# Substitutions in an antibody Fv designed against a Bacillota nucleotidyl transferase domain protein

The starting design was an antibody Fv directed at a polymerase nucleotidyl transferase domain-containing protein from Bacillota.

Target: MDIKREKEEYEALLKSELERITAELKKLGAEKILLFGSYARGREDLFTDLDIIAILKSDLPFIDRIGFIYRKIAPRVAADILVYTPEEWETVKEKPFFKKAVAEGRVLYEKVGDGRG

Starting design: VH: EVQLLESGGGLVQPGGSLRLSCAASGFTIDDARMSWVRQAPGKGLEWVSSIRHGGYAIYYADSVKGRFTISRDNSKNTLYLQMNSLRAEDTAVYYCARLSSSKRNSPRSQPVWGQGTTVTVSS VL: QAVLTQPASLSASPGASASLTCTLRSGINVRYQRVYWYQQKPGSPPQYLLRYLADFLKQQGSGVPSRFSGSKDASANAGILLISGLQSEDEADYYCMILHLIDLVFGGGTKLTVL

Modelled complex:
């Protein structure tokens, strides 16, 4: 058994899973995707979840929306994915928790507005 | 010393309501995944609800969705479970549990369970 | 199909070893799941024993004897709790647990009898 190799394989899995989840959220119409929490800060502690905020349009209530996203994405690692509509995000992004998440996190994707007239 | 102490259990009629409390000491619940887990008499453990991320990541088992509400009061370091529209199948010992903390993985961050509080729903 | 399946009971002699299995549903790969184990004695709350992802990422619960250990059987898609040197106080119910999607999911539990 090679513990160092197994650890490296798991770290590669986390990275590839984050990339896969991001791509799936984009396919589902996400306008913005944020990574936050310990993984976003480059922590060596692998016990933390992937912590993600996705902003996308949806007619589903908040709880049902999360259930739909999880069934669609089926994360292979522990992941907390918070899903807000653009309208909801404009309100919640000013709350202390989300201000901290944005300040300490990373934007994985943000849809660029079409400025063409 | 990390401790979780549940209270608020009791006898209630079907359709009634009850609010459970879980006082935490030795750590800050704001940084942890806090959960309610129940155990019906003679049965196994069943997850009920979890709360994380400063109260913004909230999850429920399908069996309680729409009837139970998990919440917390960070100033009191206390977790709550508001149970409405109670049914006989909700009869169980309800445990408060901490699964993980956002702090570094250490012996102090390991899972811990409360002593449980009993809810009996009967006519 | 249940997410986690445990045998309902297991018997073993004092001094022997018991291997308790926690089989994951098809479609959930045990290799990627951190498996938690809890012991529960009658009239008491569950107590944390250990969690196991891999040898590089495992944790023994505080005060839990080293004769309790975690591992995995990839071919059976199962987490394993090994209890060696069985003692009479090891007679208890044992539950496995994983974080699956938004849920904490428990196995149905195994009643270990030490004869």
């Amino acid at each position: 058994m090679d513990i160092k190799r197994e650890k490296e394989e798991y770290e590669a899995l986390l990275k590839s899973e984050l990339e896969r989840i991001t791509a799936e959220l984009k396919k589902l119409g996400a306008e913005k995707i944020l990574l936050f929490g310990s993984y976003a800060r480059g922590r060596e502690d692998l016990f933390t979840d992937l912590d993600i905020i996705a902003i996308l349009k949806s007619d589903l209530p908040f709880i049902d929306r999360i259930g739909f996203i999880y069934r669609k994405i089926a994360p292979r690692v522990a992941a907390d994915i918070l899903v807000y509509t653009p309208e909801e995000w404009e309100t919640v992004k000013e709350k202390p928790f989300f201000k901290k998440a944005v300040a300490e996190g990373r934007v994985l994707y943000e849809k660029v507005g079409d400025g063409r007239g | 010393e990390v401790q979780l102490l549940e209270s608020g259990g009791g006898l209630v009629q079907p359709g009634g309501s009850l609010r459970l409390s879980c006082a935490a000491s030795g750590f800050t619940i704001d940084d942890a995944r806090m959960s309610w887990v129940r155990q019906a008499p003679g049965k196994g453990l069943e997850w009920v609800s979890s709360i994380r991320h400063g109260g913004y990541a909230i999850y429920y088992a399908d069996s309680v969705k729409g009837r139970f509400t998990i919440s917390r009061d960070n100033s009191k370091n206390t977790l709550y479970l508001q149970m409405n529209s109670l049914r006989a199948e909700d009869t169980a010992v309800y445990y408060c549990a901490r699964l993980s903390s956002s702090k570094r993985n250490s012996p102090r961050s390991q899972p811990v369970w409360g002593q449980g509080t009993t809810v009996t729903v009967s006519s | 199909q249940a997410v986690l399946t445990q045998p309902a009971s297991l018997s073993a002699s004092p001094g022997a070893s018991a291997s308790l299995t926690c089989t994951l549903r098809s479609g959930i790969n045990v290799r990627y799941q951190r498996v938690y184990w809890y012991q529960q004695k009658p009239g008491s709350p569950p107590q944390y024993l250990l969690r196991y992802l891999a040898d590089f990422l495992k944790q023994q619960g505080s005060g839990v004897p080293s004769r309790f250990s975690g591992s995995k059987d990839a071919s059976a898609n199962a987490g394993i709790l090994l209890i060696s040197g069985l003692q009479s106080e090891d007679e208890a119910d044992y539950y496995c647990m994983i974080l699956h999607l938004i849920d904490l999911v428990f196995g149905g539990g195994t009643k270990l009898t030490v004869l």

The structures and all effects on binding were computed, with nothing measured in the laboratory. Binder residues are marked HC (heavy chain) or LC (light chain) and numbered sequentially along each chain, not by an antibody scheme.

HC Arg33, Arg52 and His53 gathered around an acidic patch formed by target Asp49, Asp51 and Asp80. The second LC hypervariable loop (CDR-L2) lay along the target's N-terminal helix and reached target Leu46 and Phe47, while CDR-L3 met target Tyr70. Each candidate was compared with the template, meaning the best design up to that point.

## LC R31N

LC Arg31, which formed a salt bridge with target Glu9, was replaced by asparagine. The substitution was predicted to be tolerated, with no real change in binding, and the template stayed as it was. The shorter, neutral side chain found no lasting partner, suggesting that the salt bridge contributed little.

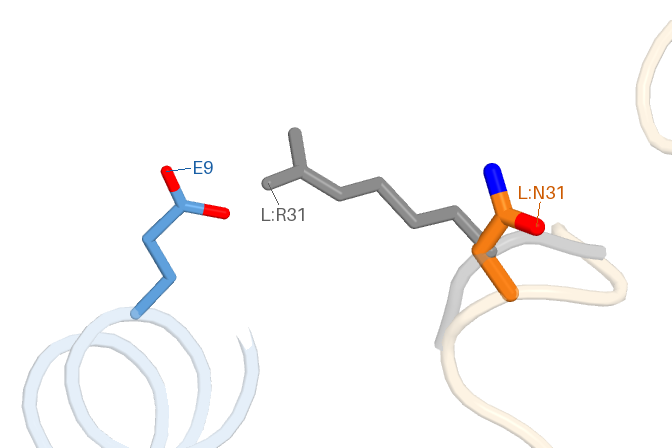
LC R31N beside target Glu9, with the old side chain in gray, the new one in orange and the target in blue. Throughout, dashed lines are the polar contacts of just the one model drawn; the description keeps to bonds found in a majority of the models.

## LC Y32F

This candidate removed the hydroxyl from LC Tyr32, which rested against target Leu13. Predicted binding held level, so the change was tolerated but not kept. Phenylalanine touched target Leu13 and also Arg76, and the ring alone probably sufficed here.

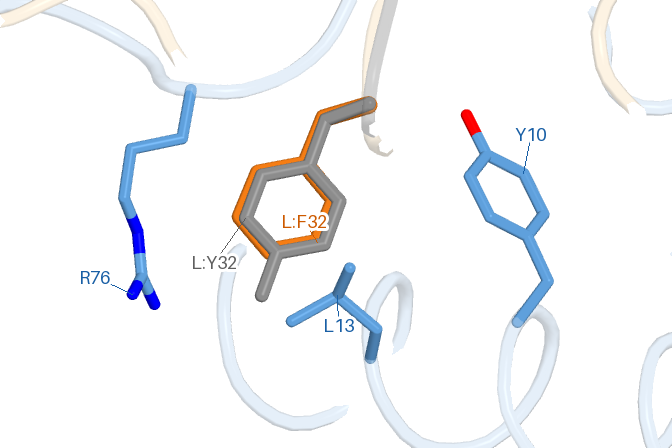
LC Y32F with target Tyr10, Leu13 and Arg76.

## HC H53Y and LC I102T

HC His53 lay against target Phe36 and Phe97 and hydrogen-bonded to Asp51 and Asp80, while LC Ile102 touched target Tyr70. Changing them to tyrosine and threonine, respectively, was predicted to be tolerated, without a gain that would replace the template.

HC Tyr53 kept those hydrogen bonds and also reached target Leu82, and LC Thr102 stayed on target Tyr70. HC Tyr59 lost its hydrogen bond to target Asp80. Tyrosine seemed able to fill histidine's role as a polar aromatic, though the substitutions could have offset each other.

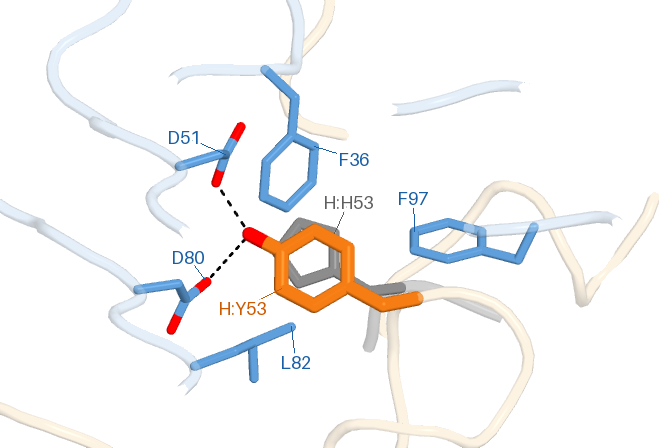
HC H53Y among target Phe36, Asp51, Asp80, Leu82 and Phe97.

## HC R52K and HC R104K

Two arginines became lysines. HC Arg52 had formed salt bridges with target Asp49, Asp51 and Asp80, and HC Arg104 had sat near the like charge of target Arg43. The pair was predicted to be advantageous, and this candidate became the template.

HC Lys52 paired with target Asp49 and Asp80, and LC Arg34 gained a salt bridge to the same Asp49. HC Lys104 only grazed target Asp45. A better arrangement of charges at the acidic patch or less repulsion from target Arg43 could explain the gain, and this candidate alone could not distinguish them.

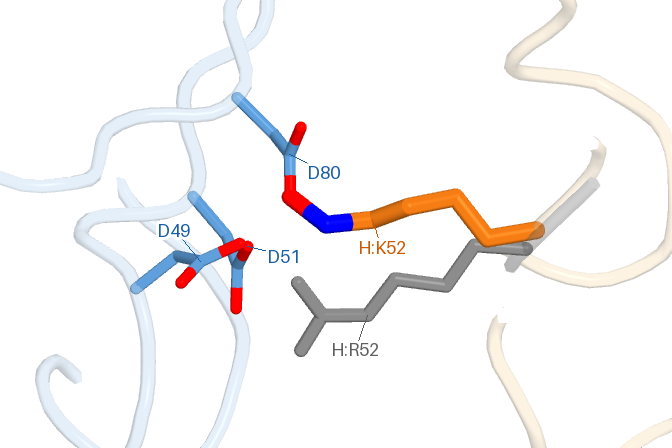
HC R52K facing target Asp49, Asp51 and Asp80.

## HC K52R

HC Lys52, bridged to target Asp49 and Asp80, was returned to arginine while HC Lys104 remained. The reversal was predicted to be damaging, so lysine stayed. Arginine regained the salt bridge to target Asp51, but HC His53 no longer nestled against that residue. The bulkier guanidinium group may have crowded its neighbour. With this position isolated, lysine was favored despite reaching less of the acidic patch.

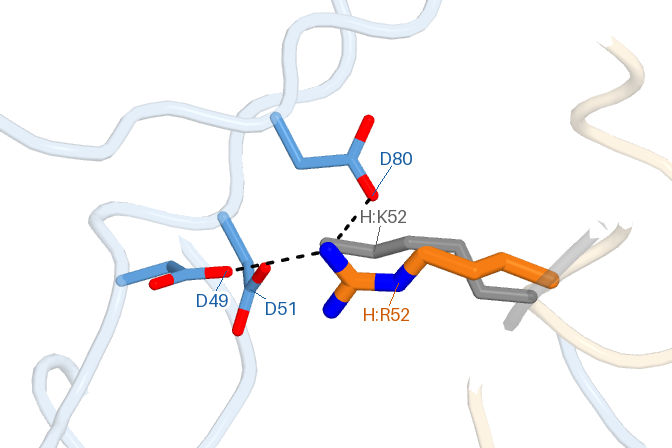
HC K52R with target Asp49, Asp51 and Asp80.

## LC D55L and LC L57I

Leucine replaced LC Asp55, which had only brushed target Ile3 and Glu6, and isoleucine replaced LC Leu57, which had leaned on target Leu46 and Phe47. Together they were damaging in the prediction, and neither was kept.

LC Leu55 touched target Met1, while LC Ile57 retained the old contacts and added target Tyr10. These contacts did not account for the decline. One possibility is that a largely exposed loop position suited aspartate better than a hydrophobic residue.

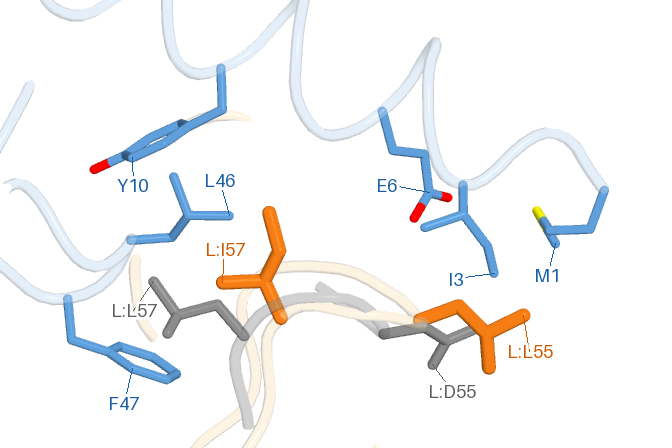
LC D55L and L57I with target Met1, Ile3, Glu6, Tyr10, Leu46 and Phe47.

## LC R34A and LC R51M

LC Arg34 lay against target Phe47, hydrogen-bonded to its backbone and formed a salt bridge with target Asp49. The framework residue LC Arg51 touched the same phenylalanine. Their replacement by alanine and methionine was predicted to be tolerated, leaving the template unchanged. Both new side chains still met target Phe47, so the lost polar contacts were either dispensable or compensated by the methionine.

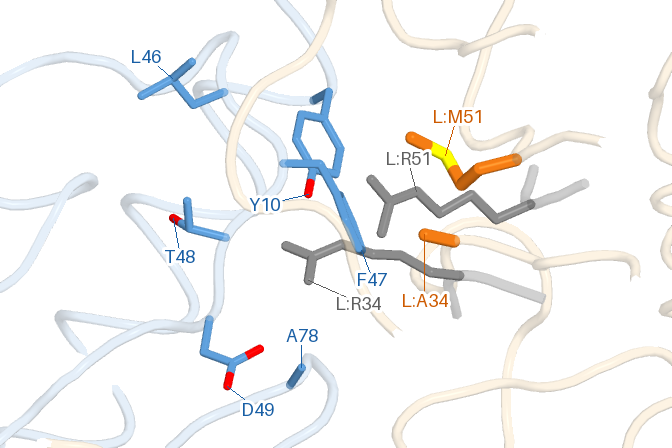
LC R34A and R51M near target Leu46, Phe47, Thr48 and Asp49.

## HC K104Y and LC R51M

Here tyrosine replaced HC Lys104, in marginal contact with target Asp45, and methionine again replaced LC Arg51 beside target Phe47. The prediction showed a tolerated pair with no benefit, and it was not adopted. Neither new residue held a steady target contact, and LC Arg34 lost its salt bridge to target Asp49. Neither substituted position appeared to carry much of the interface.

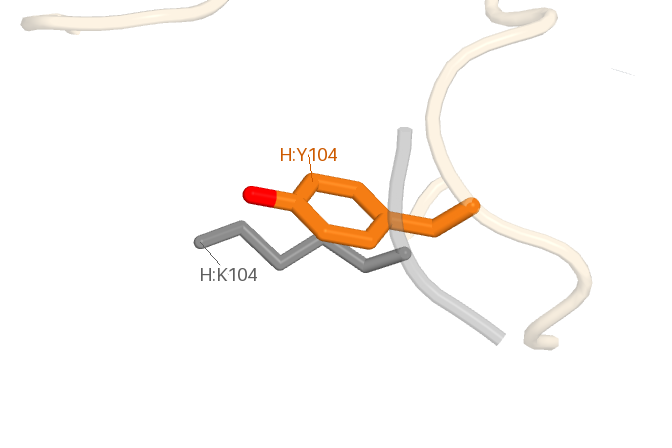
HC K104Y, with no target residue close enough to be drawn.

## LC L57P

Proline was placed at LC Leu57, the neighbour of target Leu46 and Phe47. This was predicted to be severely damaging, and the template kept leucine.

Proline reached only target Phe47. The adjacent LC Phe56 came away from target Tyr10, and HC Arg33 lost its salt bridge to target Asp49, although LC Asp55 gained a backbone hydrogen bond with target Glu6. Because proline restricts the backbone and lacks an amide hydrogen, it probably reshaped CDR-L2 and disturbed the seating of the Fv.

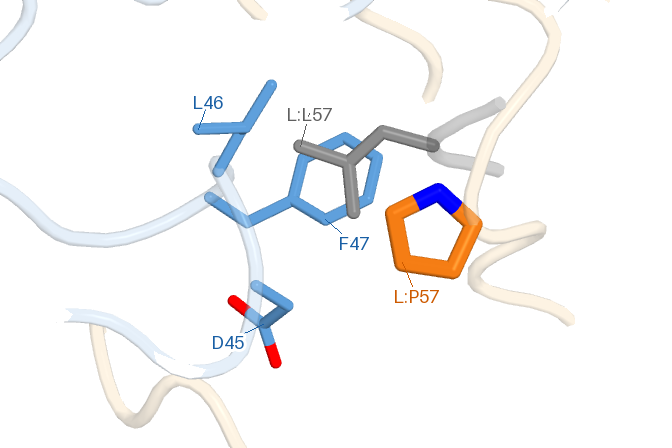
LC L57P beside target Asp45, Leu46 and Phe47.

## HC K103E

HC Lys103, which skimmed target Ser38, Asp45 and Thr48, became glutamate. The charge reversal was predicted to be tolerated and was not carried forward. Glutamate made only faint contact with target Asp45, and HC Asn105 settled against target Phe47. The position was probably too loosely engaged for its charge to matter.

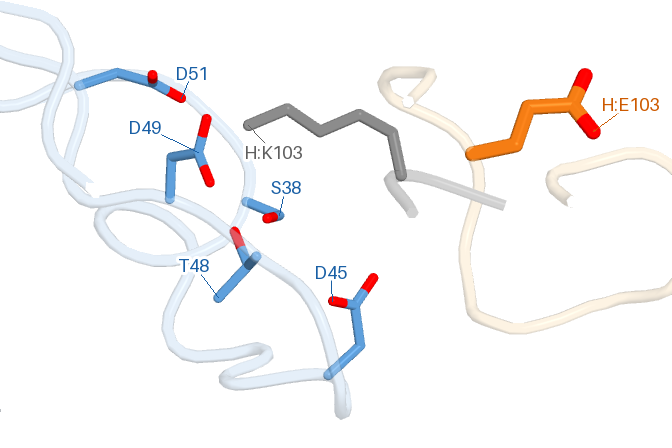
HC K103E with target Ser38, Asp45, Thr48, Asp49 and Asp51.

## LC F56Q

LC Phe56 covered target Glu6, Lys7 and Tyr10 on the N-terminal helix, as well as Leu46. Glutamine in its place was predicted to be damaging and was set aside. It hydrogen-bonded to the backbone of target Ile3 and Lys4 and stayed near Glu6 and Lys7, but gave up Tyr10 and Leu46. New hydrogen bonds, which must compete with water, apparently could not make up for the lost aromatic packing.

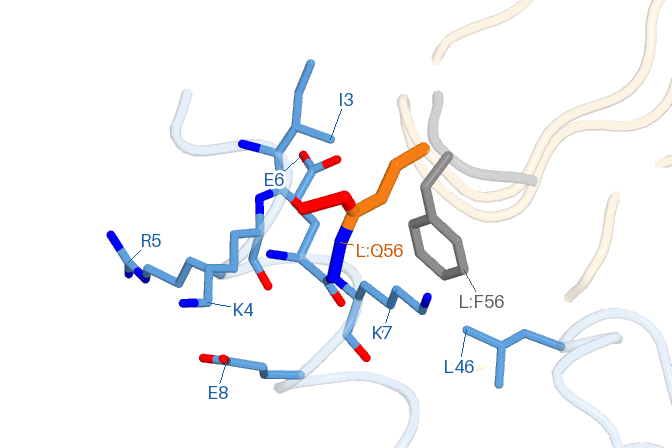
LC F56Q along target Ile3 to Glu8, with target Leu46.

## LC I102P

In CDR-L3, proline replaced LC Ile102, which sat against target Tyr70. The substitution was predicted to be strongly advantageous and joined the two HC lysines in a new template.

Proline kept the same partner, and the differences lay around it. HC Tyr59 now pressed against target Tyr70 and hydrogen-bonded to it, and LC Leu101 reached target Ala78. HC Ile58 and Tyr60 left target Ile63, and LC Phe56 left target Leu46. The compact, rigid ring may have held CDR-L3 in a favorable shape while making room for HC Tyr59. Smaller size alone seemed an unlikely explanation, since threonine had brought no gain, albeit alongside HC H53Y.

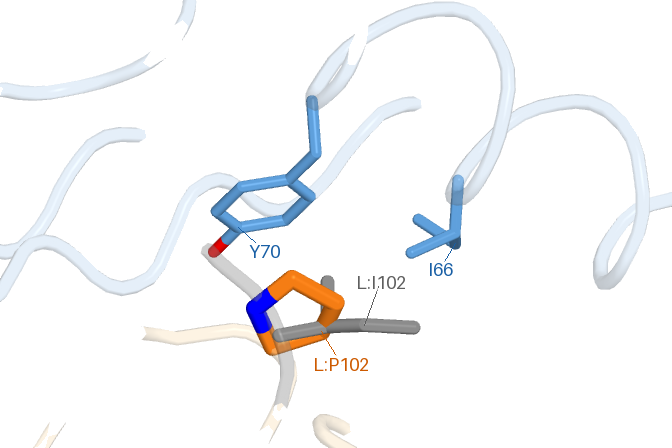
LC I102P with target Ile66 and Tyr70.

## LC L57I

LC Leu57, still against target Leu46 and Phe47, was changed to isoleucine on its own. Predicted binding was essentially unchanged, so the substitution was tolerated but not retained.

Isoleucine preserved those contacts. Elsewhere, LC Arg31 gained target Tyr10, LC Leu53 took over from LC Arg34 and Arg51 at target Phe47, and HC Lys52 lost target Asp49. The result pointed to LC D55L as the likelier cause of the earlier pair's decline, although the template had since changed.

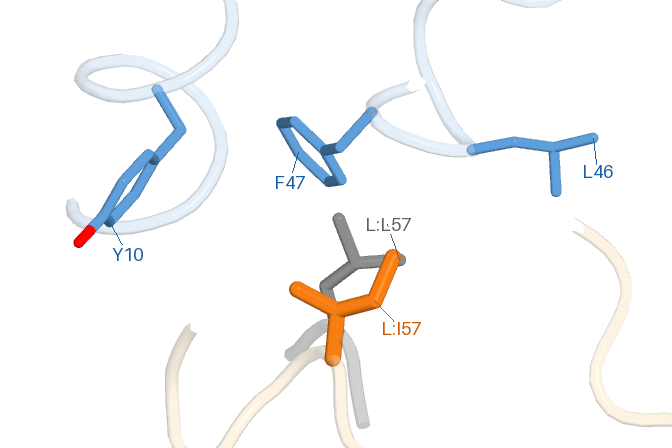
LC L57I beside target Tyr10, Leu46 and Phe47.

## LC Y32F with LC Pro102 present

Phenylalanine again replaced LC Tyr32 next to target Leu13. As before, it was predicted to be tolerated, and the template kept tyrosine. The ring stayed on target Leu13 and no other contacts shifted, supporting the view that the hydroxyl added little.

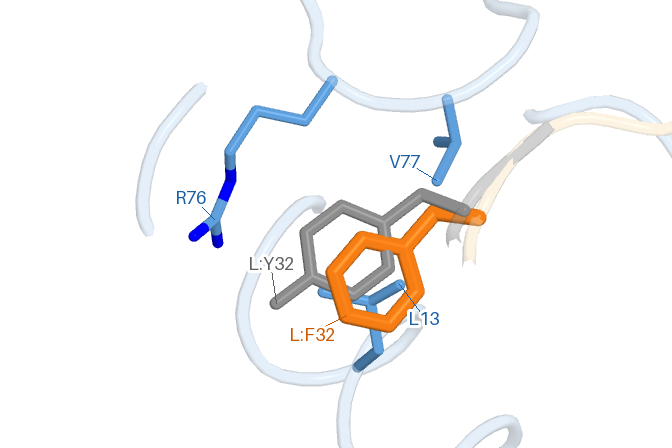
LC Y32F with target Leu13, Arg76 and Val77.

## HC G54A

HC Gly54 lay just within reach of target Phe97. Alanine there was tolerated in the prediction, with no gain, and glycine remained. The added methyl group met target Phe97 without altering other contacts, so there appeared to be room for a side chain.

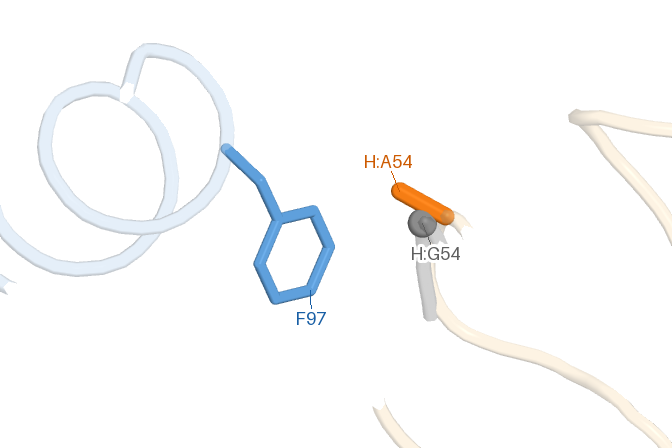
HC G54A next to target Phe97.

## HC G54Y

The same HC Gly54, at the fringe of target Phe97, was changed to tyrosine. The much larger residue was also predicted to be tolerated, and the template stood. Tyrosine lay against target Phe97, while HC His53 lost its hydrogen bond to target Asp80. Taken with alanine, this suggested that extra contact with target Phe97 from this position offered little.

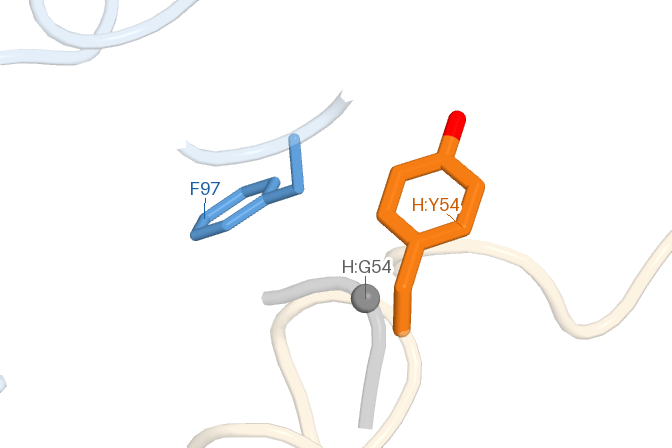
HC G54Y next to target Phe97.

## The design with HC R52K, HC R104K and LC I102P

The best design overall carried these three substitutions and was predicted to bind far better than the starting design, with a confidently modelled interface.

Final design: VH: EVQLLESGGGLVQPGGSLRLSCAASGFTIDDARMSWVRQAPGKGLEWVSSIKHGGYAIYYADSVKGRFTISRDNSKNTLYLQMNSLRAEDTAVYYCARLSSSKKNSPRSQPVWGQGTTVTVSS VL: QAVLTQPASLSASPGASASLTCTLRSGINVRYQRVYWYQQKPGSPPQYLLRYLADFLKQQGSGVPSRFSGSKDASANAGILLISGLQSEDEADYYCMILHLPDLVFGGGTKLTVL

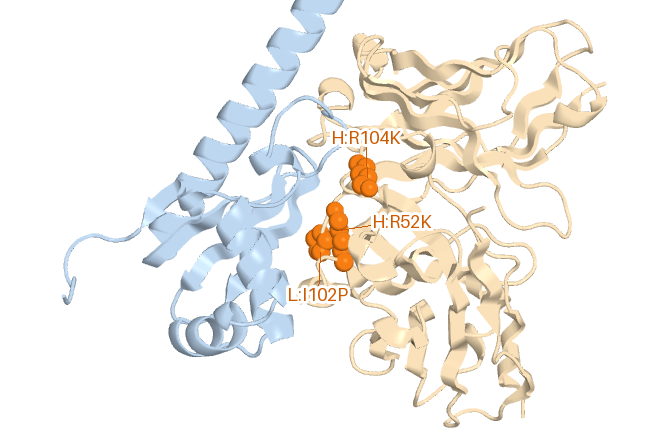
The whole final complex, with the target in pale blue, the binder in pale orange and the side chains of HC R52K, HC R104K and LC I102P as orange spheres.

The predictions favored positive charge and hydrogen-bond donors at the target's acidic patch, supplied by HC Arg33, Lys52, His53 and Tyr59. Lysine was preferred to arginine at HC position 52, whereas a separate benefit from HC Lys104 was never established. Beside target Tyr70, proline at LC position 102 gave the largest gain. Around target Tyr10, Leu46 and Phe47, the favored side chains were an aromatic ring at LC position 56 and leucine or isoleucine at LC position 57.

LC positions 31 and 32 and HC positions 54 and 103 accepted the substitutions tried, as did LC positions 34 and 51 and HC positions 53 and 104 within pairs. The choices to avoid were arginine at HC position 52, glutamine at LC position 56, probably leucine at LC position 55, and above all proline at LC position 57.